Side-chain replacements in a nanobody against a Dabb family protein

The target was a Dabb family protein from Cytophagales, or possibly one domain of it: MKSRRKFLNRLILALPLSYLPFVGTAQLKAKSRMIHQVFFWLNDDTSFEEFKAATKKLGSIGSVKEFKMGTPAPTEARDVVDSSYDLALNMVFDSLEDQNAYQVDPIHLKFIEQHADKWKEVKVYDFVLE

The starting nanobody, numbered sequentially along the chain: EVQLVESGGGLVQTGGSLRLSCTASGSFSDSSYMGWYRQVPGTQYELVAGIISEDKVLYEDSVKGRFTISRDNAKNTLYLQMNSLKPEDTGMYYCAGIISHGGRASWGQGTQVTVSS

Predicted structure:
């Protein structure tokens, strides 16, 4: 029955996972993705709008699957909430290899060359989606 | 703050070879991202080859098997061996990287590679 199971498995990969017992398992076959989060604290004399516009160009890098940017949300003040940053990025990569390709992309290197003197602090959190 | 200086460009016939060198004015760290980039007039920069981490090297698809990137940390020098050159390899070649102890990107001035048919 191995050849029949292999044949059915190829059909399952082409269709939704409706064959499985309905236990929220659709993501079990997804490749590990990673999130690259960046938080900037800008110098007082940095134009926020110019910096935001320059940073947005990072989203055009081909290995970036999703690119979002934002500012601190106006949630209630709590000790565990750090709202002191100026700009946040959230980037999704399909693999560590794709994040590595982002790091050496000429758009990314040019961004660092042109704009690294515009922030007083940057923090990066890289994590794998489970 | 770290300066990168390229050399080894020039005019070469199709099928020929060139070896580019990039010497840094300061010491490299093991965590530096370093690479060779090229620009053909009227186009954007493209990565040719890069050393991402200790053992991870990337090549643009059109240069795989023809070009070899390497690095000599004792000499603070990055190399690009370019074999089987084609006219489409013509362009300005730049050494660039992120020097981890400084956190800044550095780009060299470029060296011209011209491949004649």
């Amino acid at each position: 029955m191995k050849s029949r199971r292999k044949f059915l498995n190829r059909l399952i990969l082409a269709l939704p996972l409706s064959y499985l017992p309905f236990v929220g398992t659709a993501q079990l076959k997804a490749k590990s993705r990673m999130i690259h989060q960046v938080f900037f604290w800008l110098n007082d004399d940095t134009s926020f709008e110019e910096f935001k516009a320059a940073t947005k160009k990072l989203g055009s890098i081909g290995s970036v699957k999703e690119f979002k940017m934002g500012t601190p949300a106006p949630t209630e003040a709590r000790d565990v909430v750090d709202s002191s940053y100026d700009l946040a990025l959230n980037m999704v990569f399909d693999s560590l290899e794709d994040q590595n390709a982002y790091q050496v992309d000429p758009i990314h290197l040019k961004f660092i060359e042109q704009h690294a003197d515009k922030w007083k602090e940057v923090k990066v959190y890289d994590f794998v989606l489970e | 703050e770290v300066q990168l200086v390229e050399s080894g460009g020039g005019l070469v016939q199709t099928g020929g070879s060139l070896r580019l060198s990039c010497t840094a004015s300061g010491s490299f760290s093991d965590s530096s991202y370093m690479g060779w980039y090229r620009q053909v007039p009227g186009t954007q920069y493209e990565l040719v080859a890069g050393i991402i981490s200790e053992d991870k090297v990337l090549y643009e698809d059109s240069v795989k098997g023809r070009f070899t990137i390497s690095r000599d940390n004792a000499k603070n020098t990055l190399y690009l061996q370019m074999n089987s050159l084609k006219p489409e390899d013509t362009g300005m070649y730049y050494c660039a990287g992120i020097i981890s102890h400084g956190g800044r990107a550095s780009w060299g001035q470029g060296t011209q590679v011209t491949v004649s048919s």

All structures and changes in binding described here came from computer predictions, not from bench experiments.

The first variant carried Y33F, in the binder's CDR1, and was expected to hurt binding. Y33 had rested against Q103 and V104, in a helical part of the target. With phenylalanine there, the nanobody could no longer be placed reliably. Only a hydroxyl had been removed, and no hydrogen bond to the target had been assigned to it, so the contacts did not explain the setback.

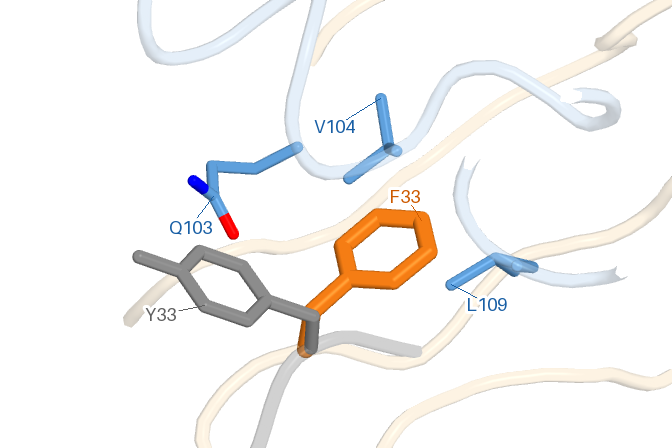
Y33F near target Q103, V104 and L109, with the variant laid onto the earlier design's pose, the old side chain in gray, the new one in orange and target residues in blue. Throughout, dashed lines are the polar contacts of just the one model drawn; the text counts only contacts that most of the models share.

Y33W, paired with K56H in CDR2, was also expected to hurt. The tryptophan kept the contact with target V104 but gave up Q103, while the histidine lost the lysine's faint touch on target E97 and N100. The nanobody settled in a different position. A larger ring may have forced that adjustment, but the two replacements could not be separated here.

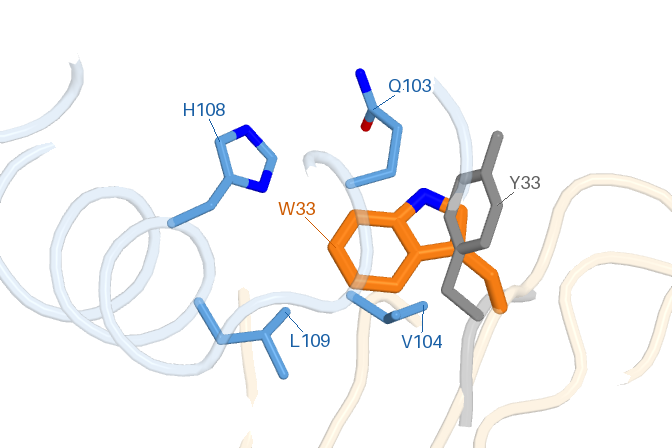
Y33W, shown with target Q103, V104, H108 and L109.

The next variant combined I52T in CDR2 with A96L and G103D in CDR3, and it was expected to hurt badly. I52 had lain against target N100 and V104, while A96 and G103 had only grazed target L109 and I112, respectively. Afterwards the docking was too uncertain to read. Threonine offers less nonpolar surface than isoleucine, leucine needs more room than alanine, and aspartate would have brought a charge close to I112. Any of these could have contributed.

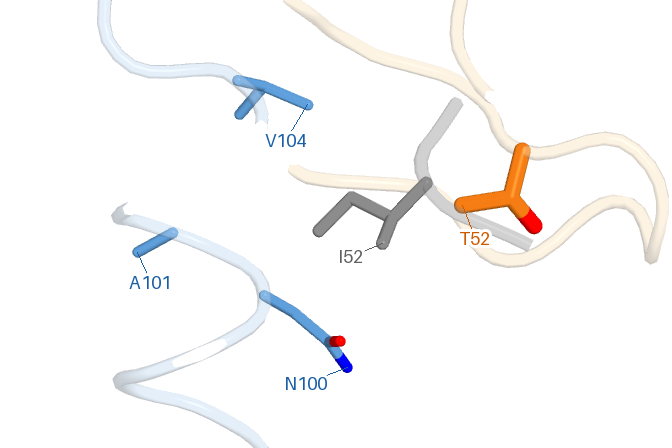
I52T beside target N100, A101 and V104, with the variant superposed on the earlier design's pose.

A large loss was likewise expected from Y33D, L58Y and R104K together. Y33 had covered target Q103 and V104, L58 in CDR2 had brushed that same valine, and R104 in CDR3 had brushed target I112. No dependable arrangement emerged for the variant. Aspartate is costly to strip of water and would seem a poor neighbour for a valine, although the other two replacements may have shared the blame.

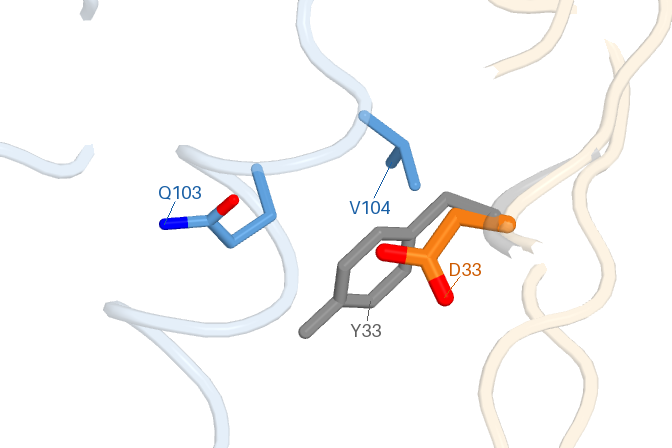
Y33D with target Q103 and V104, the variant overlaid on the earlier design's pose.

Combining I52T with R104V and A105Q was expected to hurt severely. Along with the contacts of I52 and the light touch of R104, this disturbed A105, a CDR3 residue whose methyl group had sat against target I112 and E113. The prediction did not settle on a binding mode. An alanine so close to a helix may leave little room for glutamine, but that effect was not isolated.

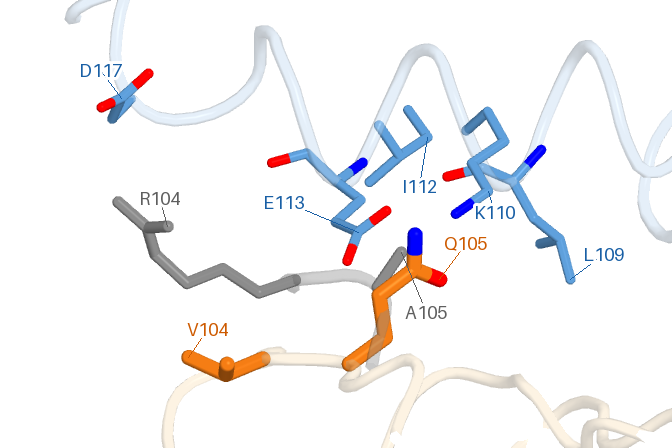
A105Q and R104V near target L109, K110, I112, E113 and D117, with the variant placed on the earlier design's pose.

With R104S and A105Y, the expectation was again that binding would be badly hurt. Both original residues had faced target I112, the alanine more closely, and neither new side chain could be assigned trustworthy contacts. Crowding by the tyrosine ring was one plausible cause, and removal of the long, charged arginine was another.

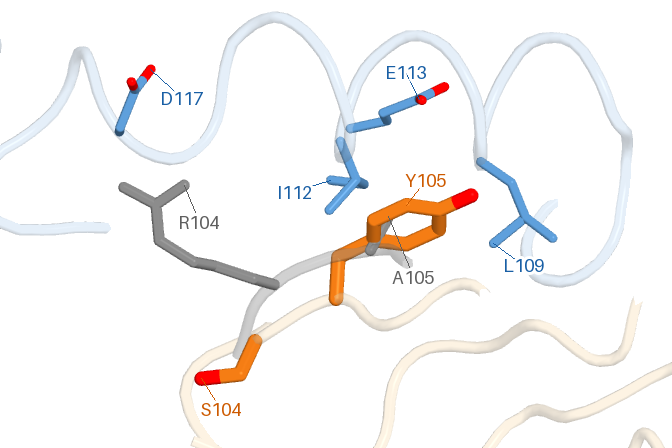
A105Y and R104S, shown with target L109, I112, E113 and D117.

A105N, made alone, was expected to hurt. Where alanine had fitted against target I112 and E113, asparagine left the placement of the whole nanobody in doubt. This single replacement suggested that even a modest polar side chain was too large, or too poorly matched to I112. That reading also agreed with the glutamine and tyrosine variants.

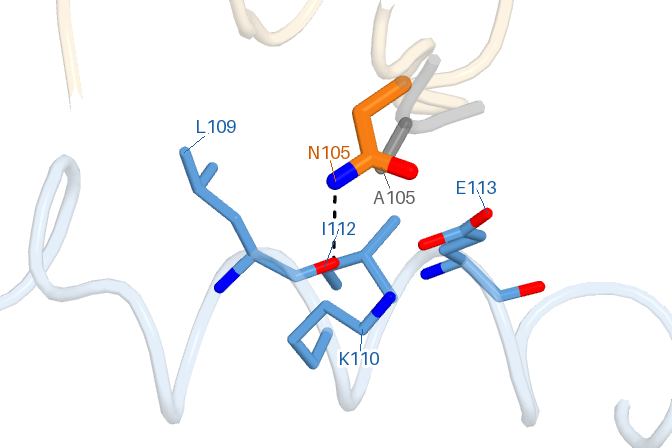
A105N among target L109, K110, I112 and E113.

The CDR3 replacement G97L was expected to hurt as well. The glycine had just reached target L109, whereas the leucine made no consistent contact with the target. The added hydrophobic bulk therefore bought no new interface. It may instead have disturbed the base of the loop, though the contacts alone could not show this.

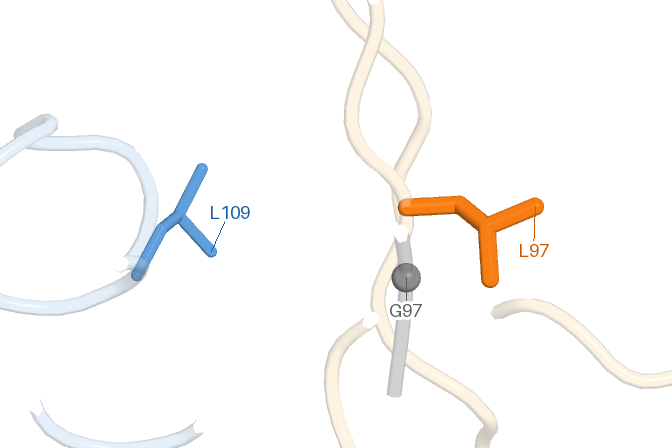
G97L and target L109.

Y33S and L58F came next, and the pair was expected to hurt. Both positions had bordered target V104, with Y33 also meeting Q103, and the variant could not be docked with any certainty. Serine took away most of one side chain while phenylalanine enlarged the other, and their separate effects remained unknown.

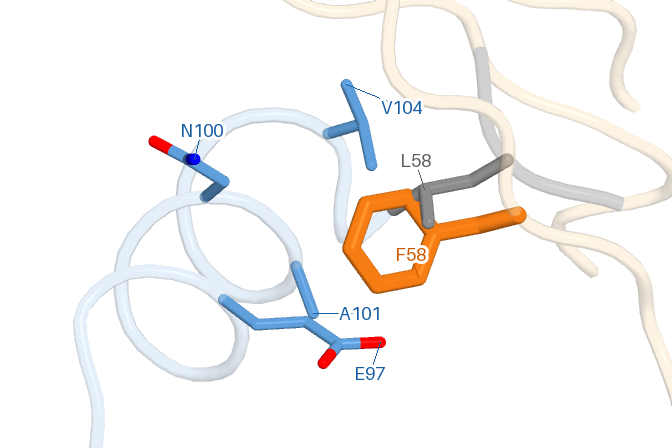
L58F, shown with target E97, N100, A101 and V104.

On its own, Y33W was expected to hurt a great deal. The tyrosine's contacts with target Q103 and V104 gave way to an unresolved binding mode, suggesting that the bulky indole suited this spot poorly. The earlier variant that also carried K56H had fared less badly, for reasons the contacts did not reveal.

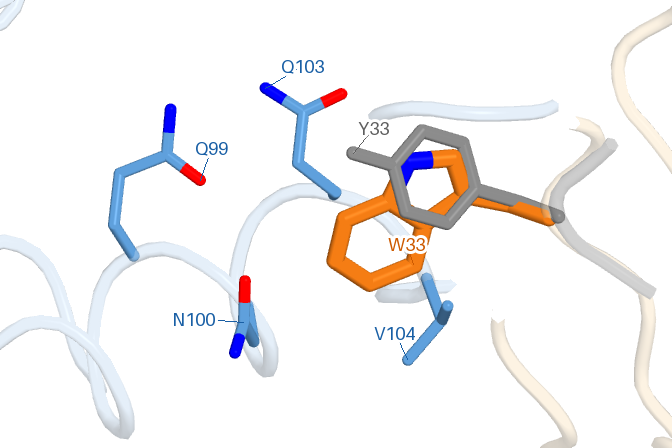
Y33W near target Q99, N100, Q103 and V104, with the variant laid over the earlier design's pose.

Y33P was expected to help, and it replaced the starting design as the current lead. Proline stayed against target Q103 but no longer leaned on V104, and the binder's framework residue W107 lost its contact with target P106. The predicted gain thus did not come from touching more of the target. Proline is compact and restricts the backbone, so it may have held CDR1 in a favorable shape, something none of the earlier residues at this position could do in the same way.

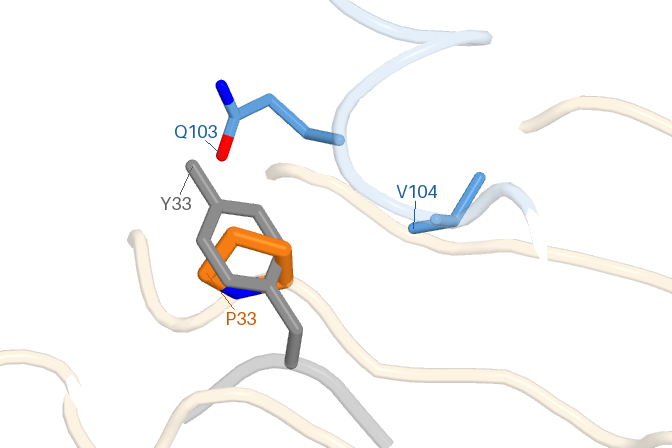
Y33P beside target Q103 and V104.

Adding I52F and G103L to the current lead was expected to help, and both were carried forward with P33. In the proline background, I52 had rested only on target N100, whereas phenylalanine spanned N100 and V104. At binder position 103, glycine had skimmed target I112, and leucine extended that light contact to A116 and V122. Elsewhere, the binder's A105 picked up target L109 and its W107 let go of E113. Both replacements brought more nonpolar surface toward hydrophobic target residues, a plausible source of the gain, but neither could be credited alone.

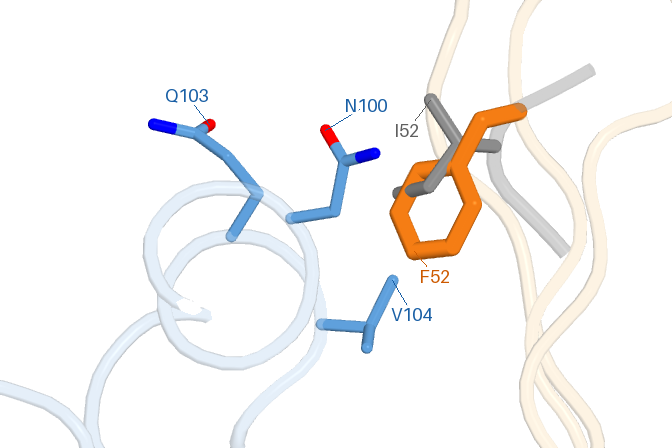
I52F with target N100, Q103 and V104.

Relative to the current lead, F52Y with I98S was expected to hurt. Tyrosine retained target N100 but lost V104. In CDR3, I98 had nestled against target L109 and I112, which the serine could only graze. The nanobody moved on the target, and its W107 regained E113. Hydrophobic contact had thinned in two places, which probably outweighed that recovery.

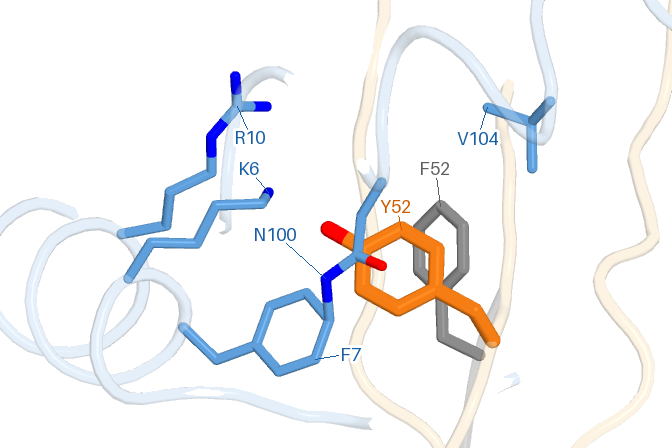
F52Y near target K6, F7, R10, N100 and V104, with the old binder laid onto the new pose.

A variant with P33F, F52Y and L103G was also expected to hurt. F33 met target V104 where proline had met Q103, Y52 kept only a tenuous hold on N100 and V104, and G103 fell short of V122. As the nanobody repositioned, its L58 left target A101, I98 left I112 and A105 left L109, although W107 recovered E113. Both variants containing Y52 had now moved and loosened at V104, hinting that the extra hydroxyl was unwelcome, though it was never tested alone.

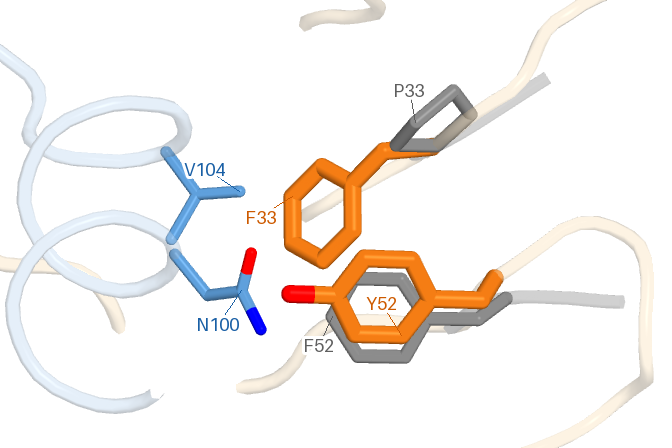
F52Y and P33F with target N100 and V104, the old binder superposed on the new pose.

F28I and S31F in CDR1, together with L103Y, were expected to help, and this variant became the current lead. Neither CDR1 position engaged the target consistently before or after. L103 had only skimmed target I112, A116 and V122, but the tyrosine lay firmly against I112, the loop residue W119 and the strand residue V122, and it hydrogen-bonded to H108. That site suited a ring with a polar tip, offering both hydrophobic surface and a bonding partner.

Across the interface, the binder's P33 gained target V104, F52 gained Q103 and R104 gained A116, while L58 lost A101 and A105 lost L109. The tyrosine was the most visible explanation for the improvement, but an indirect contribution from the CDR1 replacements could not be excluded.

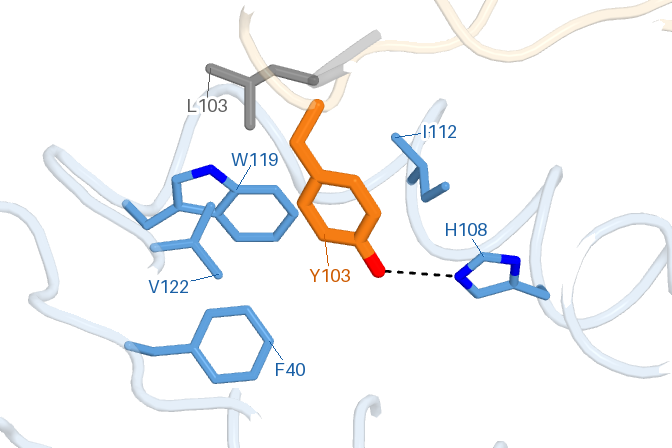
L103Y among target F40, H108, I112, W119 and V122.

P33V, D55G and H101R together were expected to make little difference, so the current lead was kept. Valine held on to target V104 but not Q103, and positions 55 in CDR2 and 101 in CDR3 had no lasting target contact in either form. The binder's L58 gained target N100, while W107 lost P106. In this background proline was evidently not indispensable, and another compact, nonpolar residue could stand in.

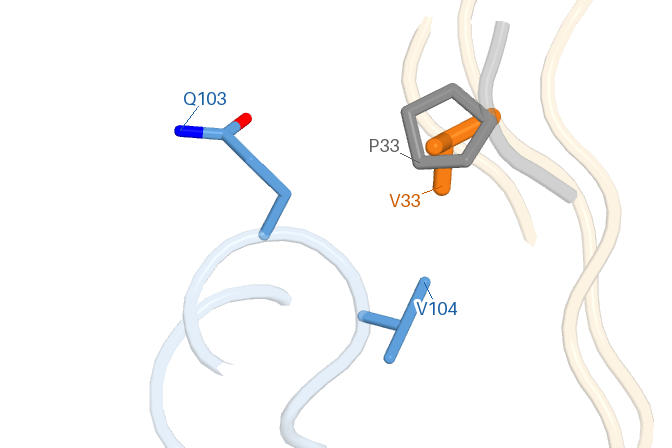
P33V next to target Q103 and V104.

The best design overall differed from the start by F28I, S31F, Y33P, I52F and G103Y, the last reached by way of leucine. It had a confidently modelled interface and was expected to bind far better than the starting nanobody.

Its sequence was: EVQLVESGGGLVQTGGSLRLSCTASGSISDFSPMGWYRQVPGTQYELVAGIFSEDKVLYEDSVKGRFTISRDNAKNTLYLQMNSLKPEDTGMYYCAGIISHGYRASWGQGTQVTVSS

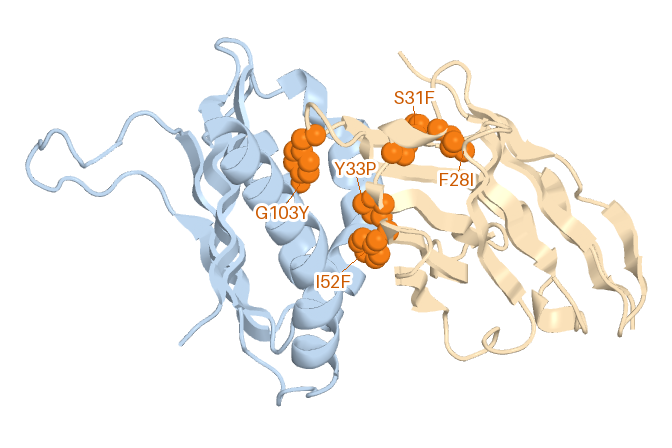
The whole final complex, with the target in pale blue, the binder in pale orange and the side chains that differ from the start as orange spheres.

Taken together, the predictions favored close, largely nonpolar coverage of the target's helical surface from N100 to A116. Around target N100, Q103 and V104, they favored a compact residue at binder position 33, chiefly proline, and phenylalanine at 52, supported by L47 and L58. Against target L109, I112 and E113, they favored keeping the hydrophobic I98 and the small A105. At binder position 103, the preferred residue was a tyrosine able to reach target I112, W119 and V122 while hydrogen-bonding to H108, with the neighbouring R104 resting on A116.

The framework, never varied, carried much of the rest. Y37 hydrogen-bonded to the backbone of target V104 and also covered P106 and L109, Y45 lay against P106 and K110, and W107 spanned P106, L109, K110 and E113. The clearest replacements to avoid, because each was predicted to hurt on its own, were phenylalanine or tryptophan at binder position 33, leucine at 97 and asparagine at 105. On the weaker evidence of combined replacements, the predictions also argued against aspartate or serine at 33, threonine or tyrosine at 52, serine at 98, aspartate at 103 and other large side chains at 105.